# Reading the interface between a minibinder and a DjlA domain protein

The starting design was a 66-residue minibinder whose two helices, joined by a short loop, lay against a mostly helical surface. Its target was a co-chaperone DjlA N-terminal domain-containing protein from Alphaproteobacteria. All structures and binding outcomes here were computed, not measured.

Target sequence: MINRIKALFAAPQGVAPEADKTAHSVDELHLAAAALLVEAAHLDESYDEVERQAVAQAISHEFKLSDEECETLLQQAEAAQHEATDLYRFIRKFDSNFGHEERLRLIEMLWQVVYSDGELHPYESNLIQRIAGMLHVTDRERAEARQRVLAAS

Starting binder: MTREEREEKLYRRMQRKMRAMLAILLTALRRGGASPEELAEFAEIFGPYTMRMFREFIAQQLAAAQ

Predicted starting complex, target first:
């Protein structure tokens, strides 16, 4: 778990991005890392005070955070994980009312929104992928829906 | 266009697309039998969820920078 997070902050292999030089907030990077750690801890269903302290120690050590900064970061990451869980459970509450064809059409409509200005950014594709997963739409079905939208353009 | 102008344009574009996606999802949930209260609850969850995903995207871009 912690080693996977450290790999996220290792220097990219030979990548020379066209990213602008404006530094994004270090707090944003720390929040993303904390969210990944909290998400990973919940996957094994053993996220308790011991594991929370292990996550806190890893984050505090890696990012040189005060106790207060670390606690704030963890609370934000835990809230984000709770929100994702609530969203998934909410959609599943109505799962029996969504026929599979309706789910596919919904994904197609989301692709139409993404391509409305003629561009796709990676975060938009990632968002559709997560929504499709919540709707039990397969990766192949999602890709086919995307291709139909591109062909209709 | 400056870097700052491009970033603001991307942010505004994300907001428009997020609102459009929410409208689509709310329409589907309403057709699936969601009450007005359930639709409001979903909308309150969806915003923070999508902002977390956007922050994760920004973090991935930062990690890719040298």
């Amino acid at each position: 778990m912690i080693n996977r997070i450290k790999a996220l902050f290792a220097a990219p292999q030979g990548v020379a991005p066209e990213a602008d030089k404006t530094a994004h907030s270090v707090d944003e990077l720390h929040l993303a890392a904390a969210a990944l750690l909290v998400e990973a801890a919940h996957l094994d269903e053993s996220y308790d005070e011991v594991e929370r302290q292990a996550v806190a120690q890893a984050i505090s050590h890696e990012f040189k955070l005060s106790d207060e900064e670390c606690e704030t970061l963890l609370q934000q990451a835990e809230a984000a994980q709770h929100e994702a869980t609530d969203l998934y459970r909410f959609i599943r509450k109505f799962d029996s009312n969504f026929g599979h064809e309706e789910r596919l059409r919904l994904i197609e409509m989301l692709w139409q929104v993404v391509y409305s200005d003629g561009e796709l950014h990676p975060y938009e594709s990632n968002l559709i992928q997560r929504i499709a997963g919540m709707l039990h739409v397969t990766d192949r079905e999602r890709a086919e829906a995307r291709q139909r939208v591109l062909a209709a353009s | 266009m400056t870097r700052e102008e491009r970033e603001e344009k991307l942010y505004r574009r994300m907001q428009r697309k997020m609102r459009a996606m929410l409208a689509i999802l709310l329409t589907a949930l309403r057709r699936g039998g969601a009450s007005p209260e359930e639709l409001a609850e979903f909308a309150e969850i969806f915003g923070p969820y999508t902002m977390r995903m956007f922050r994760e995207f920004i973090a991935q871009q930062l990690a890719a920078a040298q």

The binder's first helix ran from an acidic patch, formed by target D117, E119 and E124, across nonpolar ground to target F90, F94 and F98. Its second helix came back past target L87, L127 and Y123. Each candidate carried mutations in the binder and was compared with the current lead, the best design up to that point.

## The middle of the second helix

Y49L replaced a tyrosine that rested against target A84, L87 and M134. With it built in, the binder was predicted to be a looser partner. No reliable pose emerged, so the idea that leucine covered too little of this surface remains an inference.

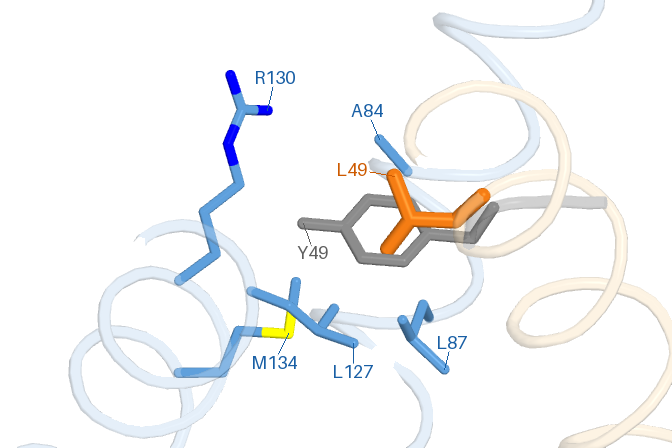
Y49L laid onto the earlier pose, with the old side chain gray, the new one orange, and target residues including A84, L87 and M134 blue. The close-ups each come from a single predicted structure, whose polar contacts are dashed; the text goes by what most predictions agree on, which may be fewer bonds.

R52V shortened an arginine that touched target A80. The model suggested that the target would be held more weakly. The variant could not be placed with confidence, but valine's short reach and modest liking for helices are both plausible costs.

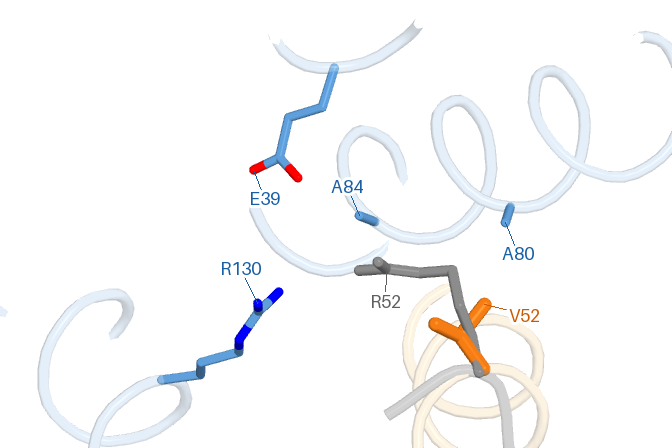
R52V laid onto the earlier pose, near target A80, A84 and R130.

I45H + A59W changed an isoleucine lying against target L87 and an alanine against target L29. The computed verdict was that the pair destabilized binding. With no dependable pose, added polarity at one site could not be separated from added bulk at the other.

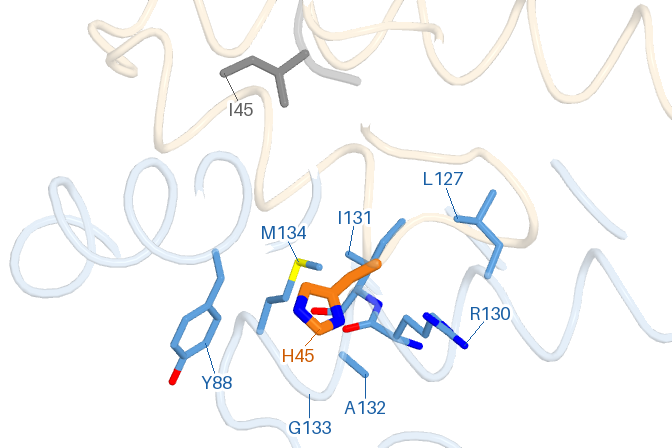
I45H laid onto the earlier pose, near target Y88, I131 and M134.

## The aromatic patch and the helix faces

G32A added a methyl group at the end of the first helix, where glycine made only a backbone hydrogen bond to target N97. Predicted binding strength was higher than for the start, and this candidate became the current lead. Alanine kept the bond and also nestled against target F94 and F98. It probably filled a small nonpolar space while steadying the helix.

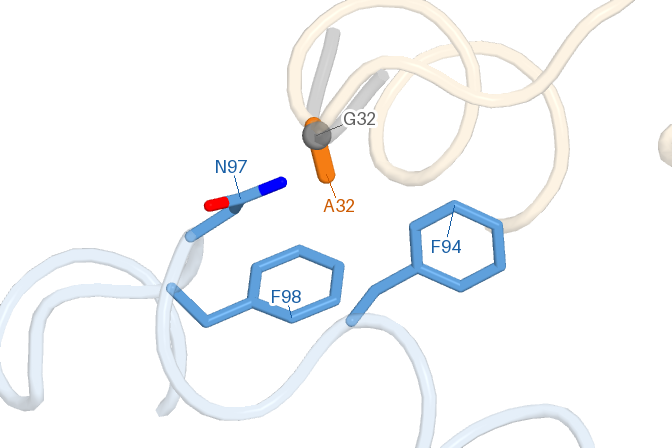
G32A beside target F94, N97 and F98.

M53E put a charge in place of a methionine touching target L127 and R130. Modelled affinity fell. The glutamate formed a salt bridge with target R130 and touched target Y123, but the binder shifted, and its L29, A34 and F42 each lost nonpolar contact. The new charge pair apparently did not repay the lost packing.

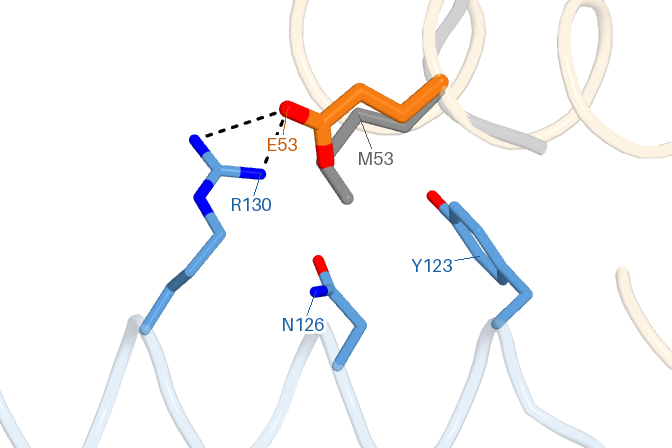
M53E with target Y123, N126 and R130, the old binder laid onto the new pose.

A32T enlarged the alanine sitting against target F94 and F98. The prediction classed it as affinity-reducing. Threonine still touched both rings, but it leaned on target N97 without the backbone hydrogen bond. Its branched side chain may have disturbed a geometry that glycine and alanine both allowed.

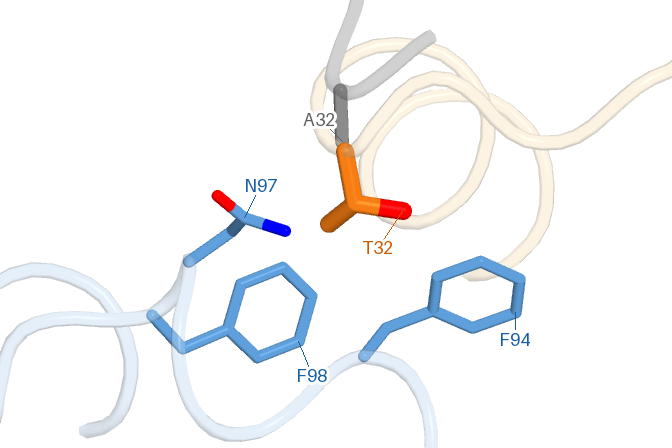
A32T beside target F94, N97 and F98.

R13W + L25H replaced an arginine paired with target D117 and E119 and a leucine touching target L106. With both installed, the target was expected to find the binder a far looser partner. There was no trustworthy pose. Removing a complementary charge and putting a polar ring on a greasy surface could each have hurt.

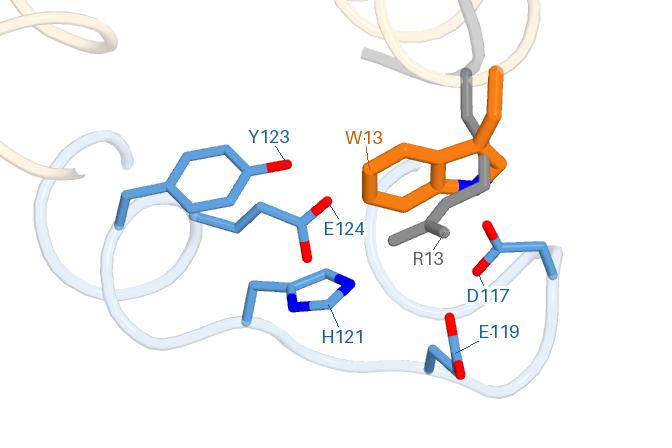
R13W laid onto the earlier pose, near target D117, E119 and H121.

Y49L was tried on the lead carrying G32A, where the tyrosine met target A84, L87 and L127. If it were adopted, the predicted hold on the target would weaken. Leucine only grazed target E83, L87 and L127, and binder F46 lost contact with target L87, suggesting that the smaller residue left this area underfilled.

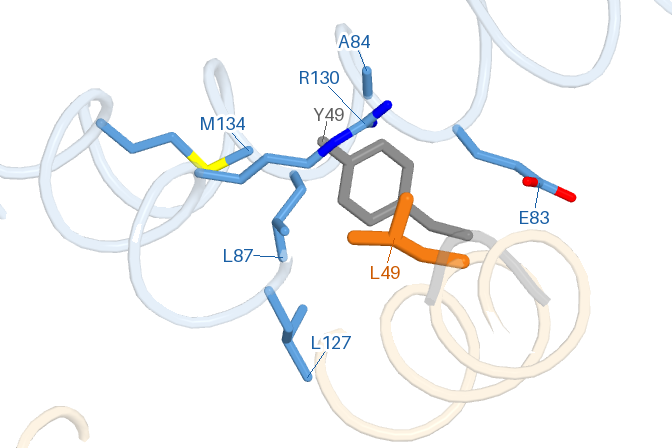
Y49L among target E83, A84, L87 and L127.

T50L swapped a threonine against target L127 for a larger, greasier residue. It was computed to destabilize binding. Leucine touched the same partner, while on the first helix binder K17 traded packing against target V114 for target D117. These contacts do not clearly explain the loss.

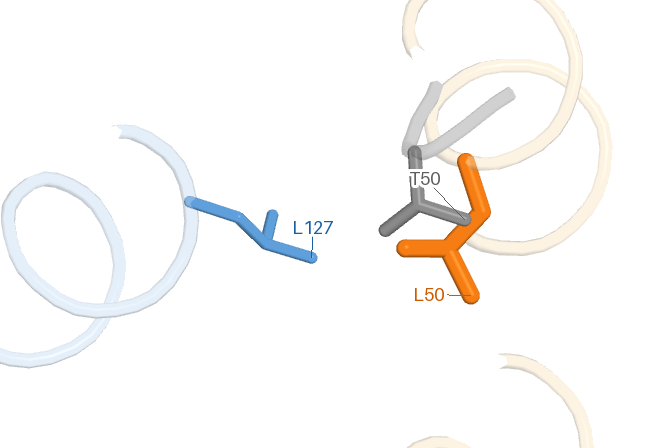
T50L beside target L127.

## The rim and the polar contacts

L62R changed a leucine late in the second helix that had no consistent target contact. Predicted binding strength rose above that of the current lead, so L62R was carried forward with G32A. The pose shifted, and arginine formed a salt bridge with target E28. A long, charged side chain may have reached a partner that leucine could not use.

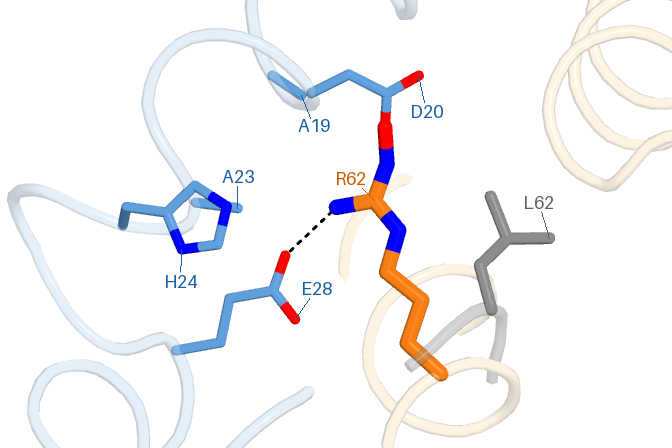
L62R near target D20, H24 and E28.

Y49V + R52E altered the tyrosine lying on target A84, L87 and L127, along with the arginine that touched target A80 and now paired with target E83. Computed affinity dropped sharply. In a shifted pose, valine touched only target E83, and glutamate found no steady partner. Lost packing and repulsion from target E83 may both have contributed.

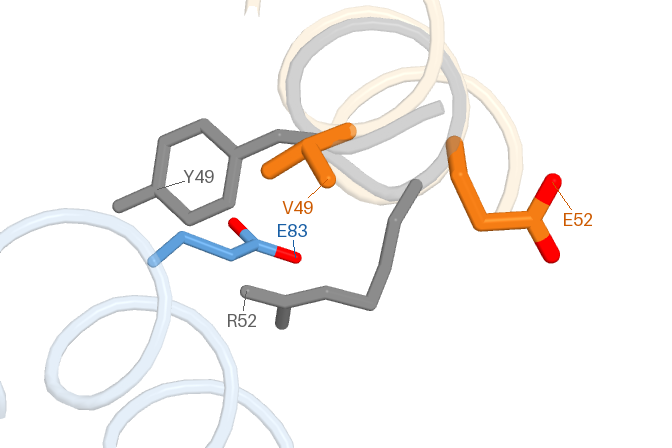
Y49V + R52E near target E83, the old binder laid onto the new pose.

M14H + R55E replaced a methionine resting on target Y123 and an arginine with no stable target contact. The pair was predicted to enhance affinity and joined the current lead. Histidine hydrogen-bonded to target Y123, glutamate stayed unengaged, and binder M21 gained contact with target I128. The hydrogen bond is a tempting explanation, but neither mutation was tested alone.

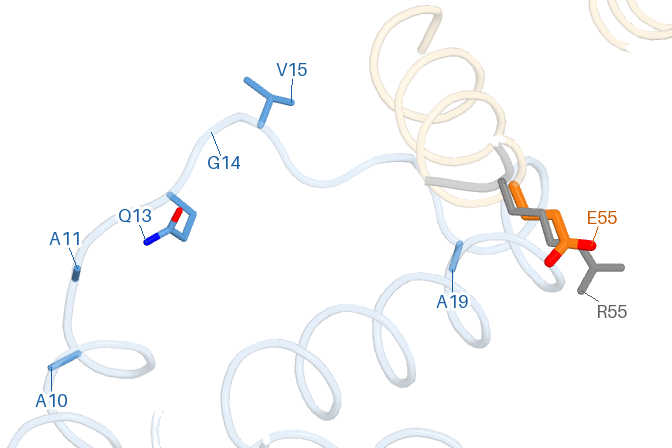
R55E with target A11, Q13, V15 and A19.

A34P + M53I changed a loop alanine against target F94 and the methionine spanning target N126, L127 and R130. Together they made a much looser predicted partner. No convincing pose was found. Proline may have constrained the turn, or isoleucine may have lacked methionine's flexible reach.

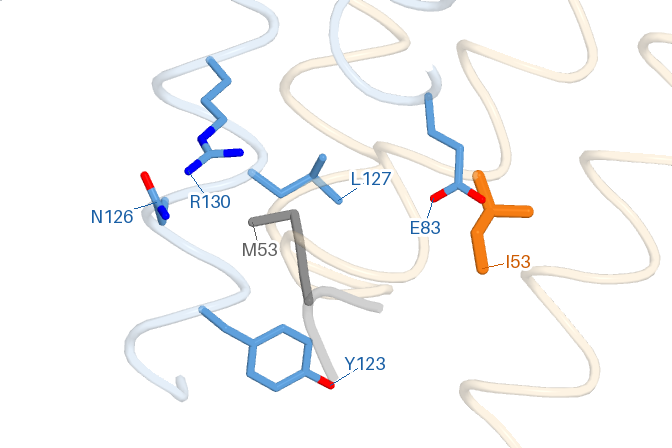
M53I laid onto the earlier pose, near target N126, L127 and R130.

K17L + M53I combined that methionine mutation with the replacement of a lysine. The lysine lay against target V113 and V114, hydrogen-bonded to the target backbone at V114 and E119, and formed salt bridges with target D117 and E124. The target was expected to be held more weakly. Leucine touched target V113 and E124 without any polar bonds, and isoleucine kept only target R130. Either loss could have mattered.

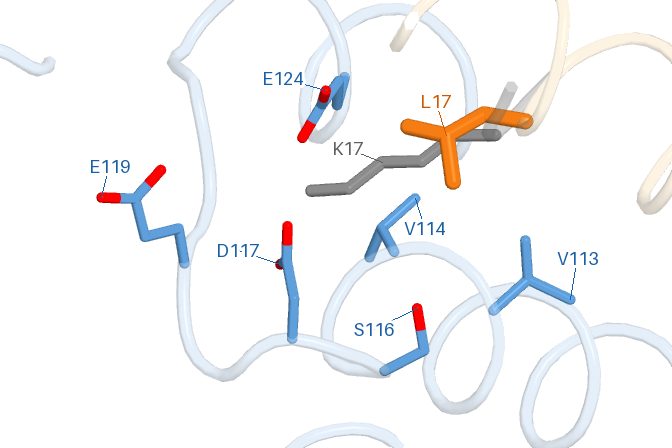
K17L among target V113, V114, D117, E119 and E124.

## Aromatic contacts and the binder's tail

Y49L was then made in a lead whose tyrosine touched target A84, L87 and L127 and also hydrogen-bonded to target R130. The computed verdict was roughly neutral, and the lead stayed as it was. Leucine kept contact with target L87, while binder F46 reached target L127 and binder M53 reached target Y123. Those gains may have offset a mutation that was costly in earlier backgrounds.

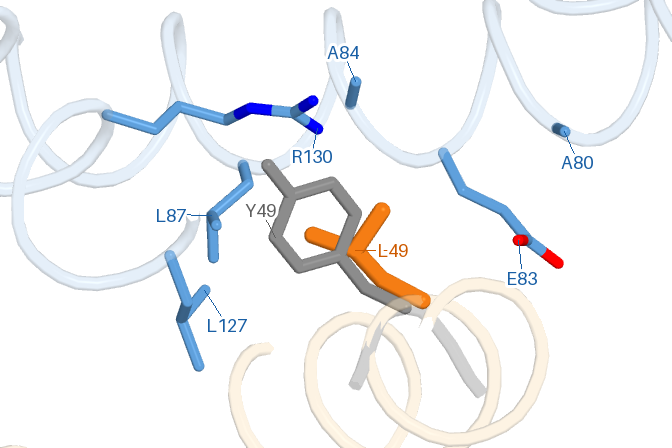
Y49L among target A84, L87, L127 and R130.

F57W enlarged a ring that sat against target H121 and Y123. Modelled binding strength seemed level with the current lead, so phenylalanine stayed. Tryptophan kept both partners and added target P122, which suggests that there was room here but little to gain by filling it.

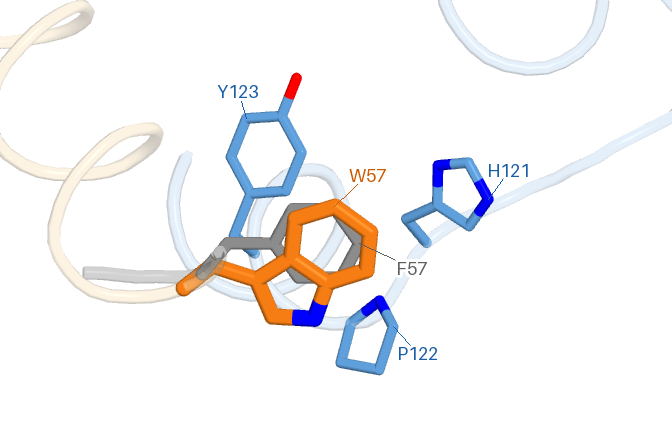
F57W beside target H121, P122 and Y123.

L29Q + Y49G replaced the leucine among target F90, F94 and F98 and removed the tyrosine side chain from target A84, L87, L127 and R130. Predicted affinity was greatly reduced. The complex had no reliable pose, plausibly because both helices gave up nonpolar surface at once.

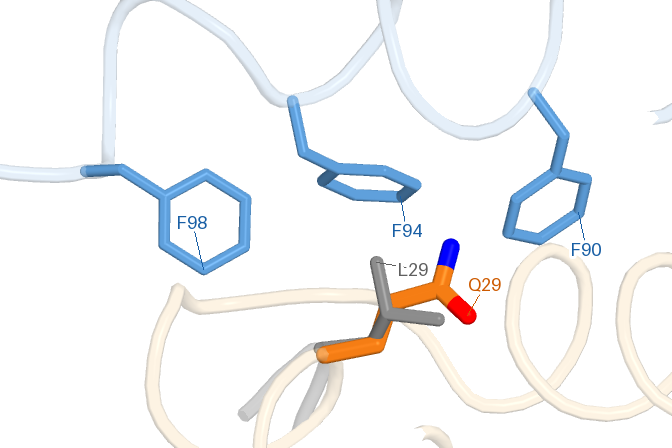
L29Q laid onto the earlier pose, beside target F90, F94 and F98.

E41P changed a second-helix glutamate that only brushed target F90. The prediction marked it as strongly affinity-reducing. The binder shifted, proline grazed target M134, and binder E38 lost its contact with target F90 and its salt bridge to target K93. Proline cannot donate a backbone hydrogen bond, so it probably distorted the helix that positioned its neighbors.

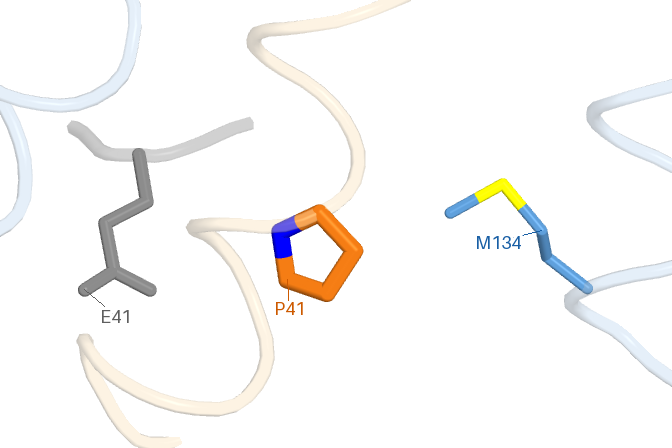
E41P near target M134, the old binder laid onto the new pose.

Q66M replaced the terminal glutamine, which rested on target T22. With it in place, the binder was predicted to be an essentially unchanged partner, and the mutation was not kept. Methionine made no lasting contact, suggesting that this tip contributed little.

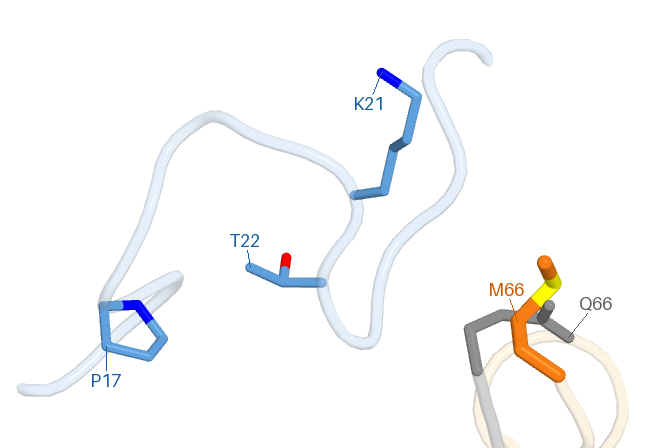
Q66M near target P17, K21 and T22.

## The whole interface

The best design of the series carried M14H + G32A + R55E + L62R. Its predicted binding ranked far above that of the start, and its interface was modelled with confidence.

Final binder: MTREEREEKLYRRHQRKMRAMLAILLTALRRAGASPEELAEFAEIFGPYTMRMFEEFIAQQRAAAQ

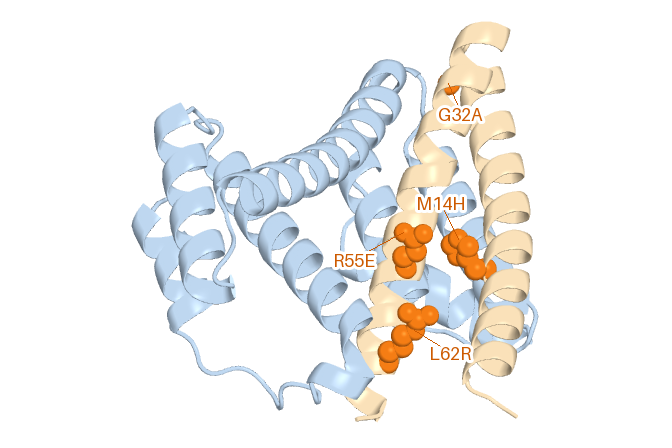
The final complex, with the target pale blue, the binder pale orange, and the side chains that differ from the start as orange spheres.

The predictions favored a nonpolar core with matched charges around it. On the binder's first helix, M21, I24 and L25 covered the patch around target L106, L110 and V113, while binder L29 and A32 met the target's phenylalanines. Alanine suited position 32 better than either glycine or threonine. Binder R13, R16 and K17 supplied positive charge to the acidic patch, although R13 and K17 were only ever mutated alongside other residues.

On the second helix, binder F42, I45, Y49 and M53 continued the core. The predictions favored tyrosine at 49, with leucine matching it in only one background, as well as threonine at 50, arginine at 52 and methionine at 53. Either phenylalanine or tryptophan served at 57. Binder H14 and E55 were favored as a pair. Arginine was favored at 62, though its salt bridge to target E28 was not among the final contacts.

The computed outcomes argue against proline at binder position 41, against trading core packing for a salt bridge, and against combinations that strip away positive charges facing target acids or put polar groups on the nonpolar face.